# Minibinder substitutions against the DUF5776 domain-containing protein of *Staphylococcus equorum*

Target, DUF5776 domain-containing protein: MTADKAFVTEINLNKIEGYVSHIPKSVEVIKKCKLYETISFNNDPIKTLKPGMTLDIVDLAFTDKLTPRLKTSDGYYLTANEKFVDIIN

Starting binder: MLEFLLKLQKELPDFPKGARRPINIPLDYKDPKTGKISIIYVNFIIERNKKSGGLRVNIFAKLSKKRLRNLVEDNIDEIVRKIKEKIKLQQ

Predicted complex (target, then binder):
Amino acid sequence: MTADKAFVTEINLNKIEGYVSHIPKSVEVIKKCKLYETISFNNDPIKTLKPGMTLDIVDLAFTDKLTPRLKTSDGYYLTANEKFVDIIN
Amino acid sequence: MLEFLLKLQKELPDFPKGARRPINIPLDYKDPKTGKISIIYVNFIIERNKKSGGLRVNIFAKLSKKRLRNLVEDNIDEIVRKIKEKIKLQQ
Repeated sequence: MTADKAFVTEINLNKIEGYVSHIPKSVEVIKKCKLYETISFNNDPIKTLKPGMTLDIVDLAFTDKLTPRLKTSDGYYLTANEKFVDIIN
Repeated sequence: MLEFLLKLQKELPDFPKGARRPINIPLDYKDPKTGKISIIYVNFIIERNKKSGGLRVNIFAKLSKKRLRNLVEDNIDEIVRKIKEKIKLQQ
């Protein structure tokens, strides 16, 4: 090993199913869910989202446990689970 | 995966210890059973250990682990190039 290189200590392959897999432009809520200020959903939700609502998305982020979350343009988080949201476009 | 590890290790730009870099890469995937070509979005979560500076890479896609390994191994140069570009833009 040379001292001038970062070491890759671990590579893990993970199947992900049932979640949004890229950063969409926007999503439509298809099942009631909640909007949160934090990625971990560890605070009270700020809003209940009803089917038919649309949200502009700026990021697909991952919790410490590597659960995907959608980040809205307003800086809030919601589920990336495809049971609750559809990608528009 | 050894080739991917070695190339990534050689070419990855430096970033702070304790940081996490999420990278999403669209890749063309040919289903080996059907021959159908689709776009698969592969997420790379690269984390640098706060103490050691070592790199942990978690790779996620809507594919079995075997198919995901094959997809990564078939696209190593493109993947590493895009990871480098995205990390540089994040800094």

Every structure and every verdict on binding below came out of a computation; nothing here was tested at the bench.

## Met1Phe and Lys62Arg

This variant of the starting design carried two substitutions, Met1Phe and Lys62Arg, and together they were predicted to be detrimental to binding the target. Met1, in the N-terminal loop, had only marginal contact with the target's Ile11 and Leu13. Lys62, in the loop after strand 3, did more: its side chain hydrogen-bonded to the backbone of the target's Tyr19, lay against Ser21 and formed a salt bridge with Glu82. Arginine keeps the positive charge but is bulkier, which may have upset that arrangement. The variant's pose was too uncertain to show its new contacts, and the two effects can't be separated. The starting design stayed the best.

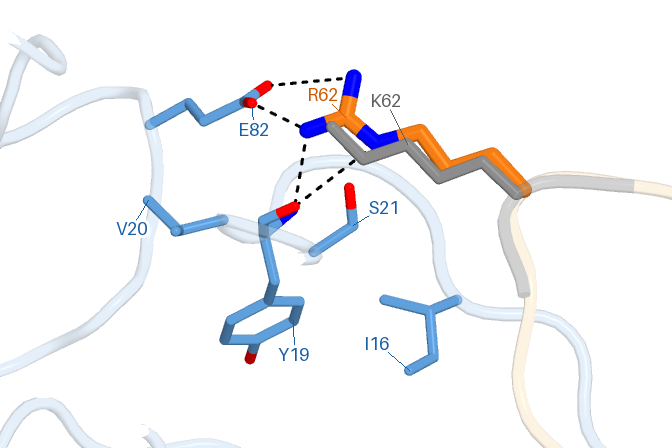
Close-up of Lys62Arg with the target's Ile16, Tyr19, Val20, Ser21 and Glu82; the old side chain is gray, the new one orange and the target's residues blue. Only one of the repeated predictions is pictured each time, with dashes for its possible hydrogen bonds; the text follows the consensus of the predictions, so the two can differ.

## Tyr41Met and Arg56Leu

With Tyr41Met and Arg56Leu introduced into the starting design, binding to the target was predicted to weaken by a large margin. Tyr41, on strand 2, had rested against the target's Ser21 and His22, while Arg56, on strand 3, sat against Glu10. Leucine can't offer Glu10 a positive charge, and methionine has no aromatic ring, so either loss could have contributed. The model didn't settle on a reliable pose, and the pair was never split here. Neither substitution was kept.

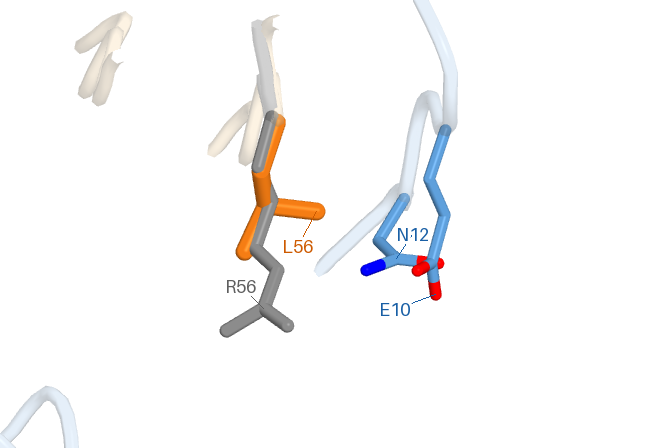
Close-up of Arg56Leu with the target's Glu10 and Asn12.

## Leu8Tyr

The call for Leu8Tyr, again on the starting design, was flat: predicted binding was about the same. Leu8, on helix 1, had only grazed the target's Val8, and Tyr8 made no lasting contact at all. Around it, the binder's Leu2 and Leu6 picked up Ile11 and Val8, while Phe4, Leu5 and Ile59 each lost a contact with one of those same residues. The likeliest reading is that a marginal side chain had little to lose. The substitution wasn't carried forward.

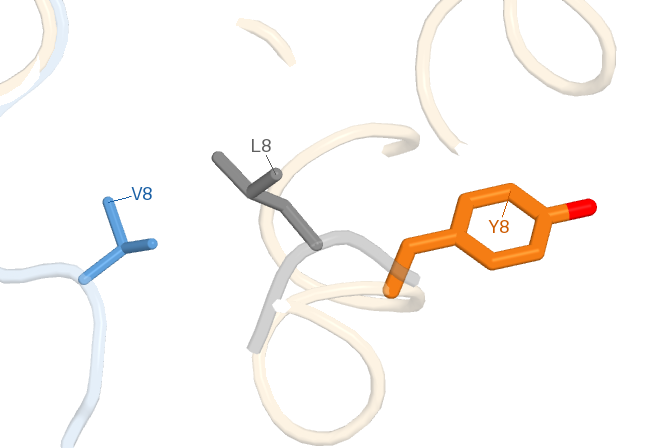
Close-up of Leu8Tyr with the target's Val8.

## Lys10Phe and Phe60Leu

Carrying Lys10Phe and Phe60Leu, the starting design became a probably stronger binder, by a plain margin, in the predictions. Lys10, in the loop after helix 1, had no steady partner, and Phe10 only skimmed the target's Lys5. Phe60, on strand 3, had covered Asn14, Ile16 and Leu66; Leu60 kept all three and added Phe62. A smaller hydrophobic side chain may have fitted this patch better, though the contacts can't exclude a contribution from Phe10. Both substitutions were carried forward in the new best design so far.

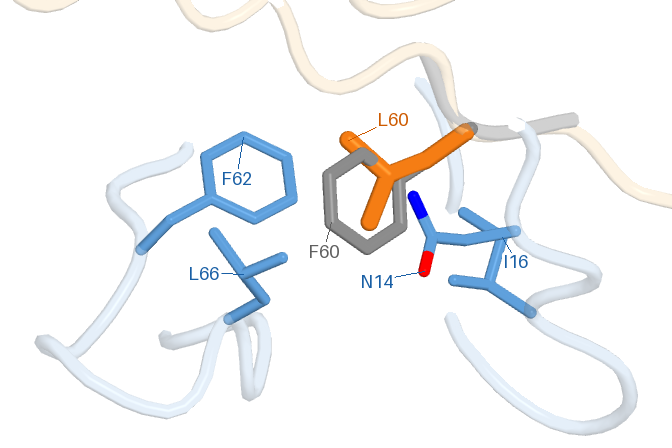
Close-up of Phe60Leu with the target's Asn14, Ile16, Phe62 and Leu66.

## Leu60Lys

Within the new best design, Leu60Lys was predicted to decrease affinity for the target, and by a lot. Leu60 had been covering the target's Asn14, Ile16, Phe62 and Leu66, a mostly greasy surface. Lysine puts a charge there, which probably costs more than its flexible chain returns. No trustworthy pose emerged, so its actual contacts are unknown. Leu60 stayed.

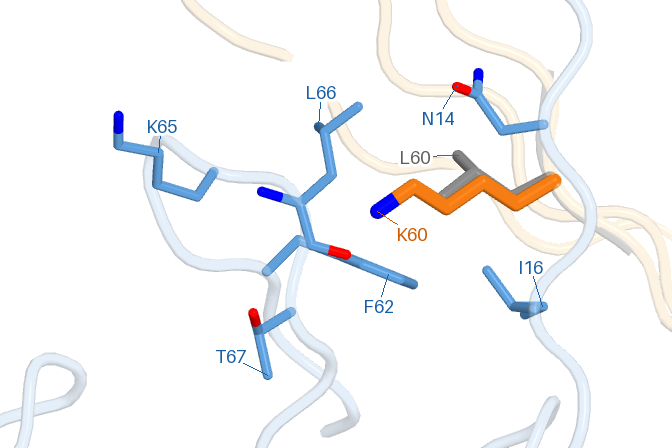
Close-up of Leu60Lys, laid onto the earlier design's pose, with the target's Asn14, Ile16, Phe62, Lys65, Leu66 and Thr67.

## Met1Glu and Leu68Arg

Met1Glu and Leu68Arg, tried together on the best design so far, were likely detrimental to binding the target, according to the predictions. Glu1 lost Met1's slight contact with the target's Ile11 and Leu13. Leu68, on helix 2, had packed against Leu13; Arg68 kept that, touched Asn14 and Lys15 as well, and hydrogen-bonded to the backbone of Asn14. More contacts didn't mean a better prediction. A larger, polar side chain may simply suit this spot less than leucine, but Met1Glu could share the blame. The best design was unchanged.

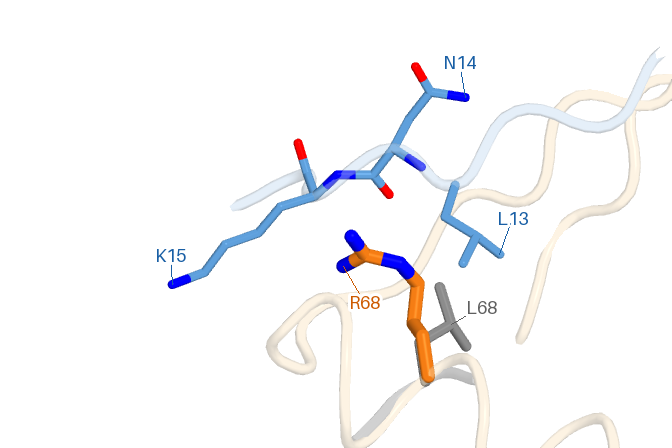
Close-up of Leu68Arg with the target's Leu13, Asn14 and Lys15.

## Arg48Met

With Arg48Met introduced into the best design so far, binding to the target was predicted to stay about the same. Arg48, on strand 2, had only marginal contact with the target's Asp4 and Ala6. Met48 gave up the charge but settled more firmly against Ala6. That modest hydrophobic gain may have offset the lost positive charge near Asp4. Arg48 was retained.

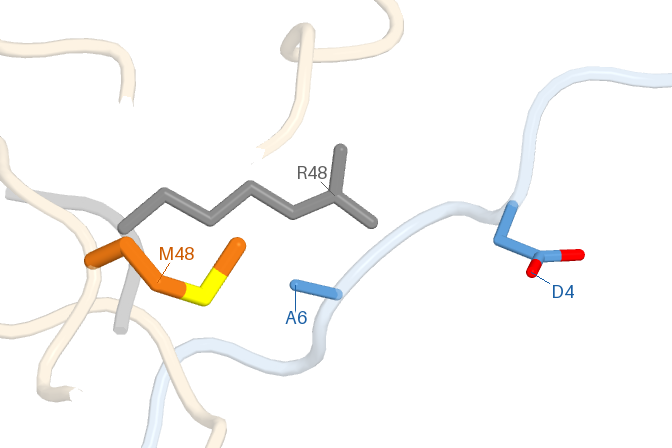
Close-up of Arg48Met with the target's Asp4 and Ala6.

## Tyr41Phe

The call for Tyr41Phe on the best design so far was flat in the predictions. Tyr41 had touched the target's Ser21 and His22; Phe41 stayed on His22 but lost Ser21. The two side chains differ only by a hydroxyl, and the ring probably does most of what matters here. Tyr41 remained in place.

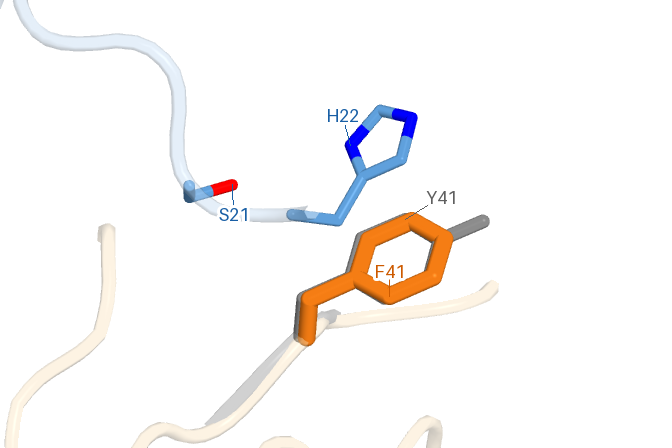
Close-up of Tyr41Phe with the target's Ser21 and His22.

## Ile45Tyr

Carrying Ile45Tyr, the best design so far was probably no different a binder, as modelled. Ile45, on strand 2, packed against the target's Phe62 and Leu66. Tyr45 held both and added a side-chain hydrogen bond to the backbone of Phe62. Meanwhile the binder's Arg20 swapped its hydrogen bonds to the backbone of Phe62 and Thr63 for a salt bridge with Asp64. Those gains and losses may roughly cancel. Ile45 was kept.

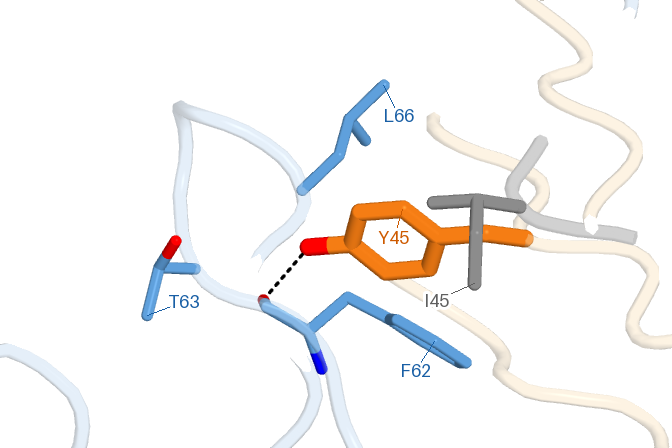
Close-up of Ile45Tyr with the target's Phe62, Thr63 and Leu66.

## Asn24Thr and Lys62Ile

Within the best design so far, the pair Asn24Thr and Lys62Ile was predicted to decrease affinity for the target. Asn24, on strand 1, had used its side chain to hydrogen-bond to the backbone of the target's Ser21 and had also touched His22; Thr24 held neither. Ile62 lost the hydrogen bond to Tyr19 and the salt bridge with Glu82, leaving only faint contact with Lys15, Ile16 and Ser21. An uncharged side chain can't pair with Glu82, a likely part of the cost, but the two substitutions weren't separated. Neither was kept.

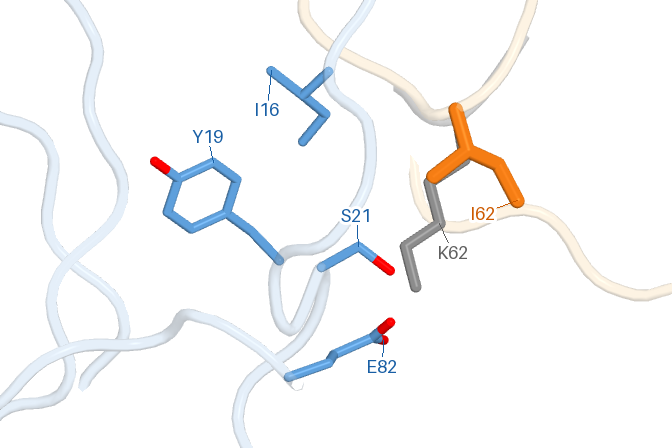
Close-up of Lys62Ile with the target's Ile16, Tyr19, Ser21 and Glu82.

## Gln9Asp

Gln9Asp, relative to the best design so far, was likely beneficial for binding the target, a plain improvement in the predictions. Oddly, its own contacts shrank. Gln9, in the loop after helix 1, had packed on the target's Phe7 and Val8 and hydrogen-bonded to the backbone of Val8; Asp9 kept only Phe7. Elsewhere, the binder's Pro22 gained Phe62, and Val57 moved from Ile11 to Val8. These contacts don't really explain the gain. Asp9 was carried forward, joining Phe10 and Leu60 in the new best design.

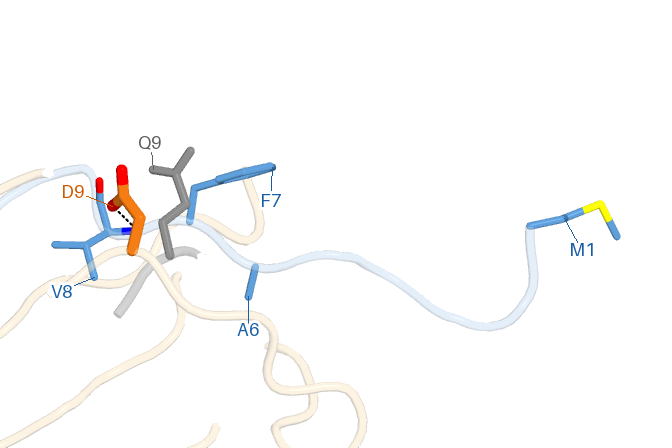
Close-up of Gln9Asp with the target's Met1, Ala6, Phe7 and Val8.

## Tyr41Phe, now alongside Asp9

With Tyr41Phe introduced again, this time into the design carrying Asp9, binding was predicted to stay about the same. Phe41 kept contact with both Ser21 and His22 of the target, as Tyr41 had. The binder's Leu60 lost its contact with Leu66, without visible consequence. As before, the hydroxyl seemed dispensable. Tyr41 was retained.

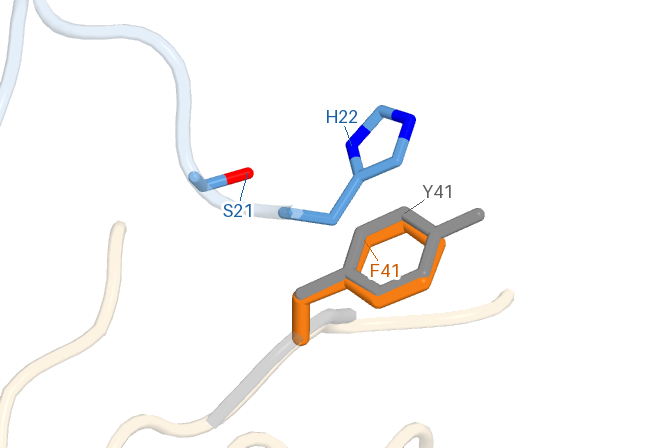
Close-up of Tyr41Phe with the target's Ser21 and His22.

## Leu5Ser

The call for Leu5Ser on the best design so far was down, and steeply, in the predictions. Leu5, on helix 1, had packed against the target's Ile11. Serine is small and polar, so it probably couldn't fill the same hydrophobic role. The variant gave no dependable pose to check that against. Leu5 stayed.

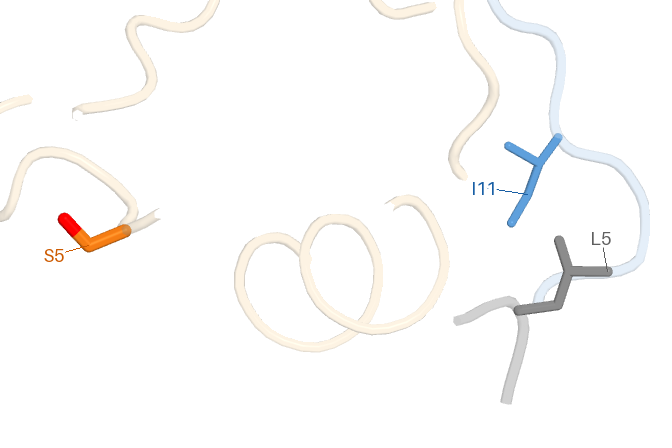
Close-up of Leu5Ser, laid onto the earlier design's pose, with the target's Ile11.

## Ile59Asn

Carrying Ile59Asn, the best design so far became a probably much weaker binder in the predictions. Ile59 sits mid-strand 3, where its side chain had packed on the target's Ile11 and Leu13 while its backbone hydrogen-bonded with Asn12 and Asn14. Asparagine could in principle keep the backbone pairing, but its polar side chain is a poor match for two hydrophobic neighbors. The pose was unreliable, so what survived is unknown. Ile59 was kept.

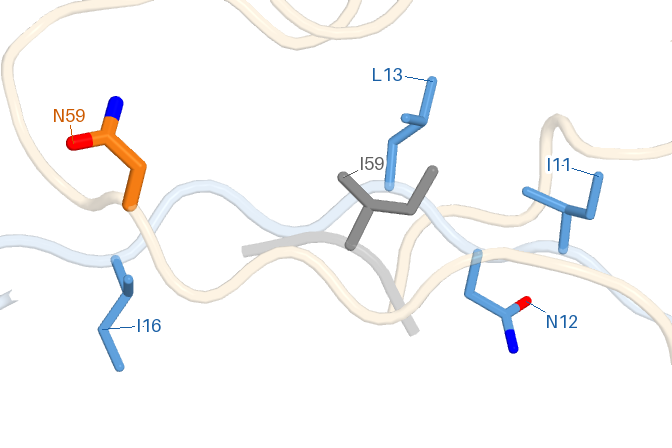
Close-up of Ile59Asn, laid onto the earlier design's pose, with the target's Ile11, Asn12, Leu13 and Ile16.

## Val57Leu

Within the best design so far, Val57Leu was not predicted to alter affinity for the target. Val57, on strand 3, had touched the target's Val8 and paired through its backbone with Glu10 and Asn12. Leu57 preserved all of this. One hydrophobic side chain replaced another, which may be why little changed. Val57 remained.

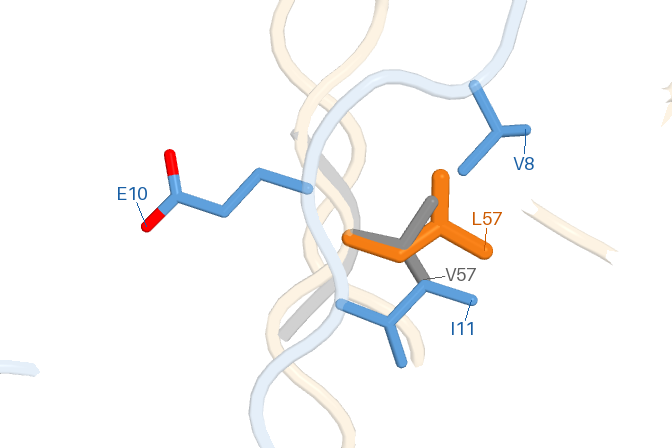
Close-up of Val57Leu with the target's Val8, Glu10 and Ile11.

## Leu68Tyr

Leu68Tyr was likely detrimental to binding the target, with a large predicted drop from the best design so far. Yet Tyr68 still packed on the target's Leu13, added Asn14, and hydrogen-bonded to that residue's backbone. The contacts alone don't explain the drop. As with Arg68, a bulkier side chain with a polar group may fit poorly where leucine sat. Leu68 was kept.

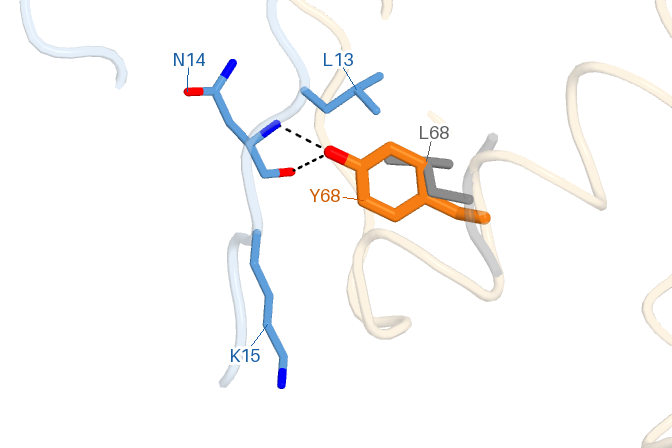
Close-up of Leu68Tyr with the target's Leu13, Asn14 and Lys15.

## Asn43Asp and Val57Ile

With Asn43Asp and Val57Ile introduced together into the best design so far, binding to the target was predicted to weaken. Asn43, on strand 2, had hydrogen-bonded through its side chain to the backbone of the target's Ser21 and packed on Phe62; Asp43 kept only Phe62. Ile57 reproduced Val57's contacts. The lost hydrogen bond makes Asn43Asp the natural suspect, but this variant doesn't isolate it. Neither substitution was retained.

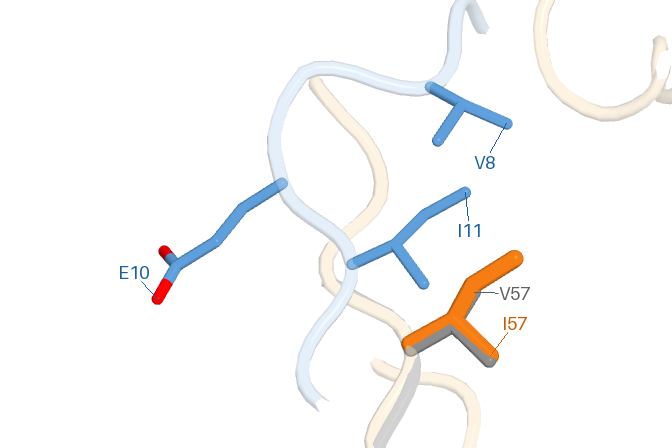
Close-up of Val57Ile with the target's Val8, Glu10 and Ile11.

## Lys62His

The call for Lys62His, tried alone on the best design so far, was down in the predictions. Lys62 had hydrogen-bonded to the backbone of the target's Tyr19 and bridged to Glu82. His62 did neither, resting against Glu17 instead. Histidine is shorter and less reliably charged, which probably makes it a weak substitute for lysine beside Glu82. Lys62 stayed.

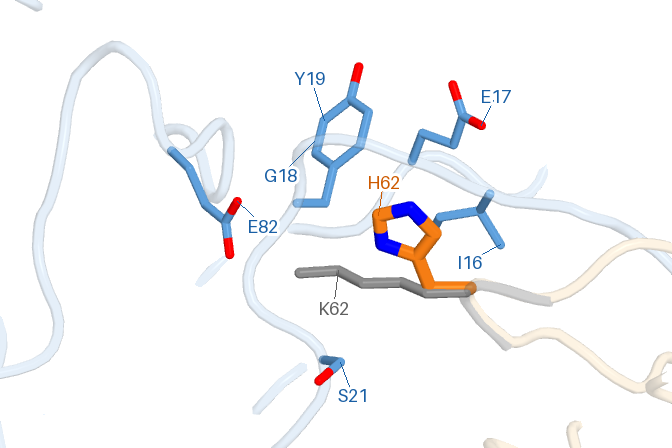
Close-up of Lys62His with the target's Ile16, Glu17, Gly18, Tyr19, Ser21 and Glu82.

## The overall best design

The best design overall was the one carrying Gln9Asp, Lys10Phe and Phe60Leu, predicted to be a far stronger binder than the starting design.

Final binder: MLEFLLKLDFELPDFPKGARRPINIPLDYKDPKTGKISIIYVNFIIERNKKSGGLRVNILAKLSKKRLRNLVEDNIDEIVRKIKEKIKLQQ

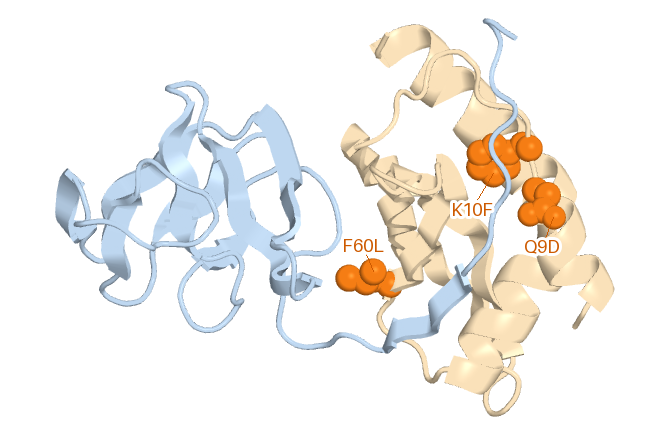
The whole final complex, with the target in pale blue, the binder in pale orange, and the side chains that differ from the start as orange spheres.

## What this target wants from a binder

The predictions favor a strand that pairs with the target's backbone from Phe7 to Ile16, as the binder's strand 3 does, with hydrophobic side chains around it. Position 5 wants a greasy residue against Ile11, and position 59 one against Ile11 and Leu13; a polar replacement at either was heavily penalized. Position 60 favors leucine over lysine by a wide margin, and probably over phenylalanine, though that gain arrived with Lys10Phe. Leucine also looks best at 68, where arginine (tested with Met1Glu) and tyrosine fared worse despite extra contacts.

Lysine is the choice at 62, near Tyr19 and Glu82. All three replacements fell short, but only histidine was tested alone. Asparagines at 24 and 43 are worth keeping for their hydrogen bonds to Ser21's backbone, with some doubt, since each was changed alongside another residue. Arg56, beside Glu10, deserves the same caution.

There is more freedom at 41, where phenylalanine matched tyrosine, at 45, where tyrosine matched isoleucine, and at 57, where leucine matched valine. Positions 8 and 48 also tolerated their single changes, although Arg48 forms a salt bridge with Asp4 in the final model, and its replacement was tested only before Asp9 arrived. Aspartate at 9 is favored for reasons the contacts leave open. Above all, avoid putting polar or charged side chains into the hydrophobic patches, and don't assume that more contacts mean better predicted binding.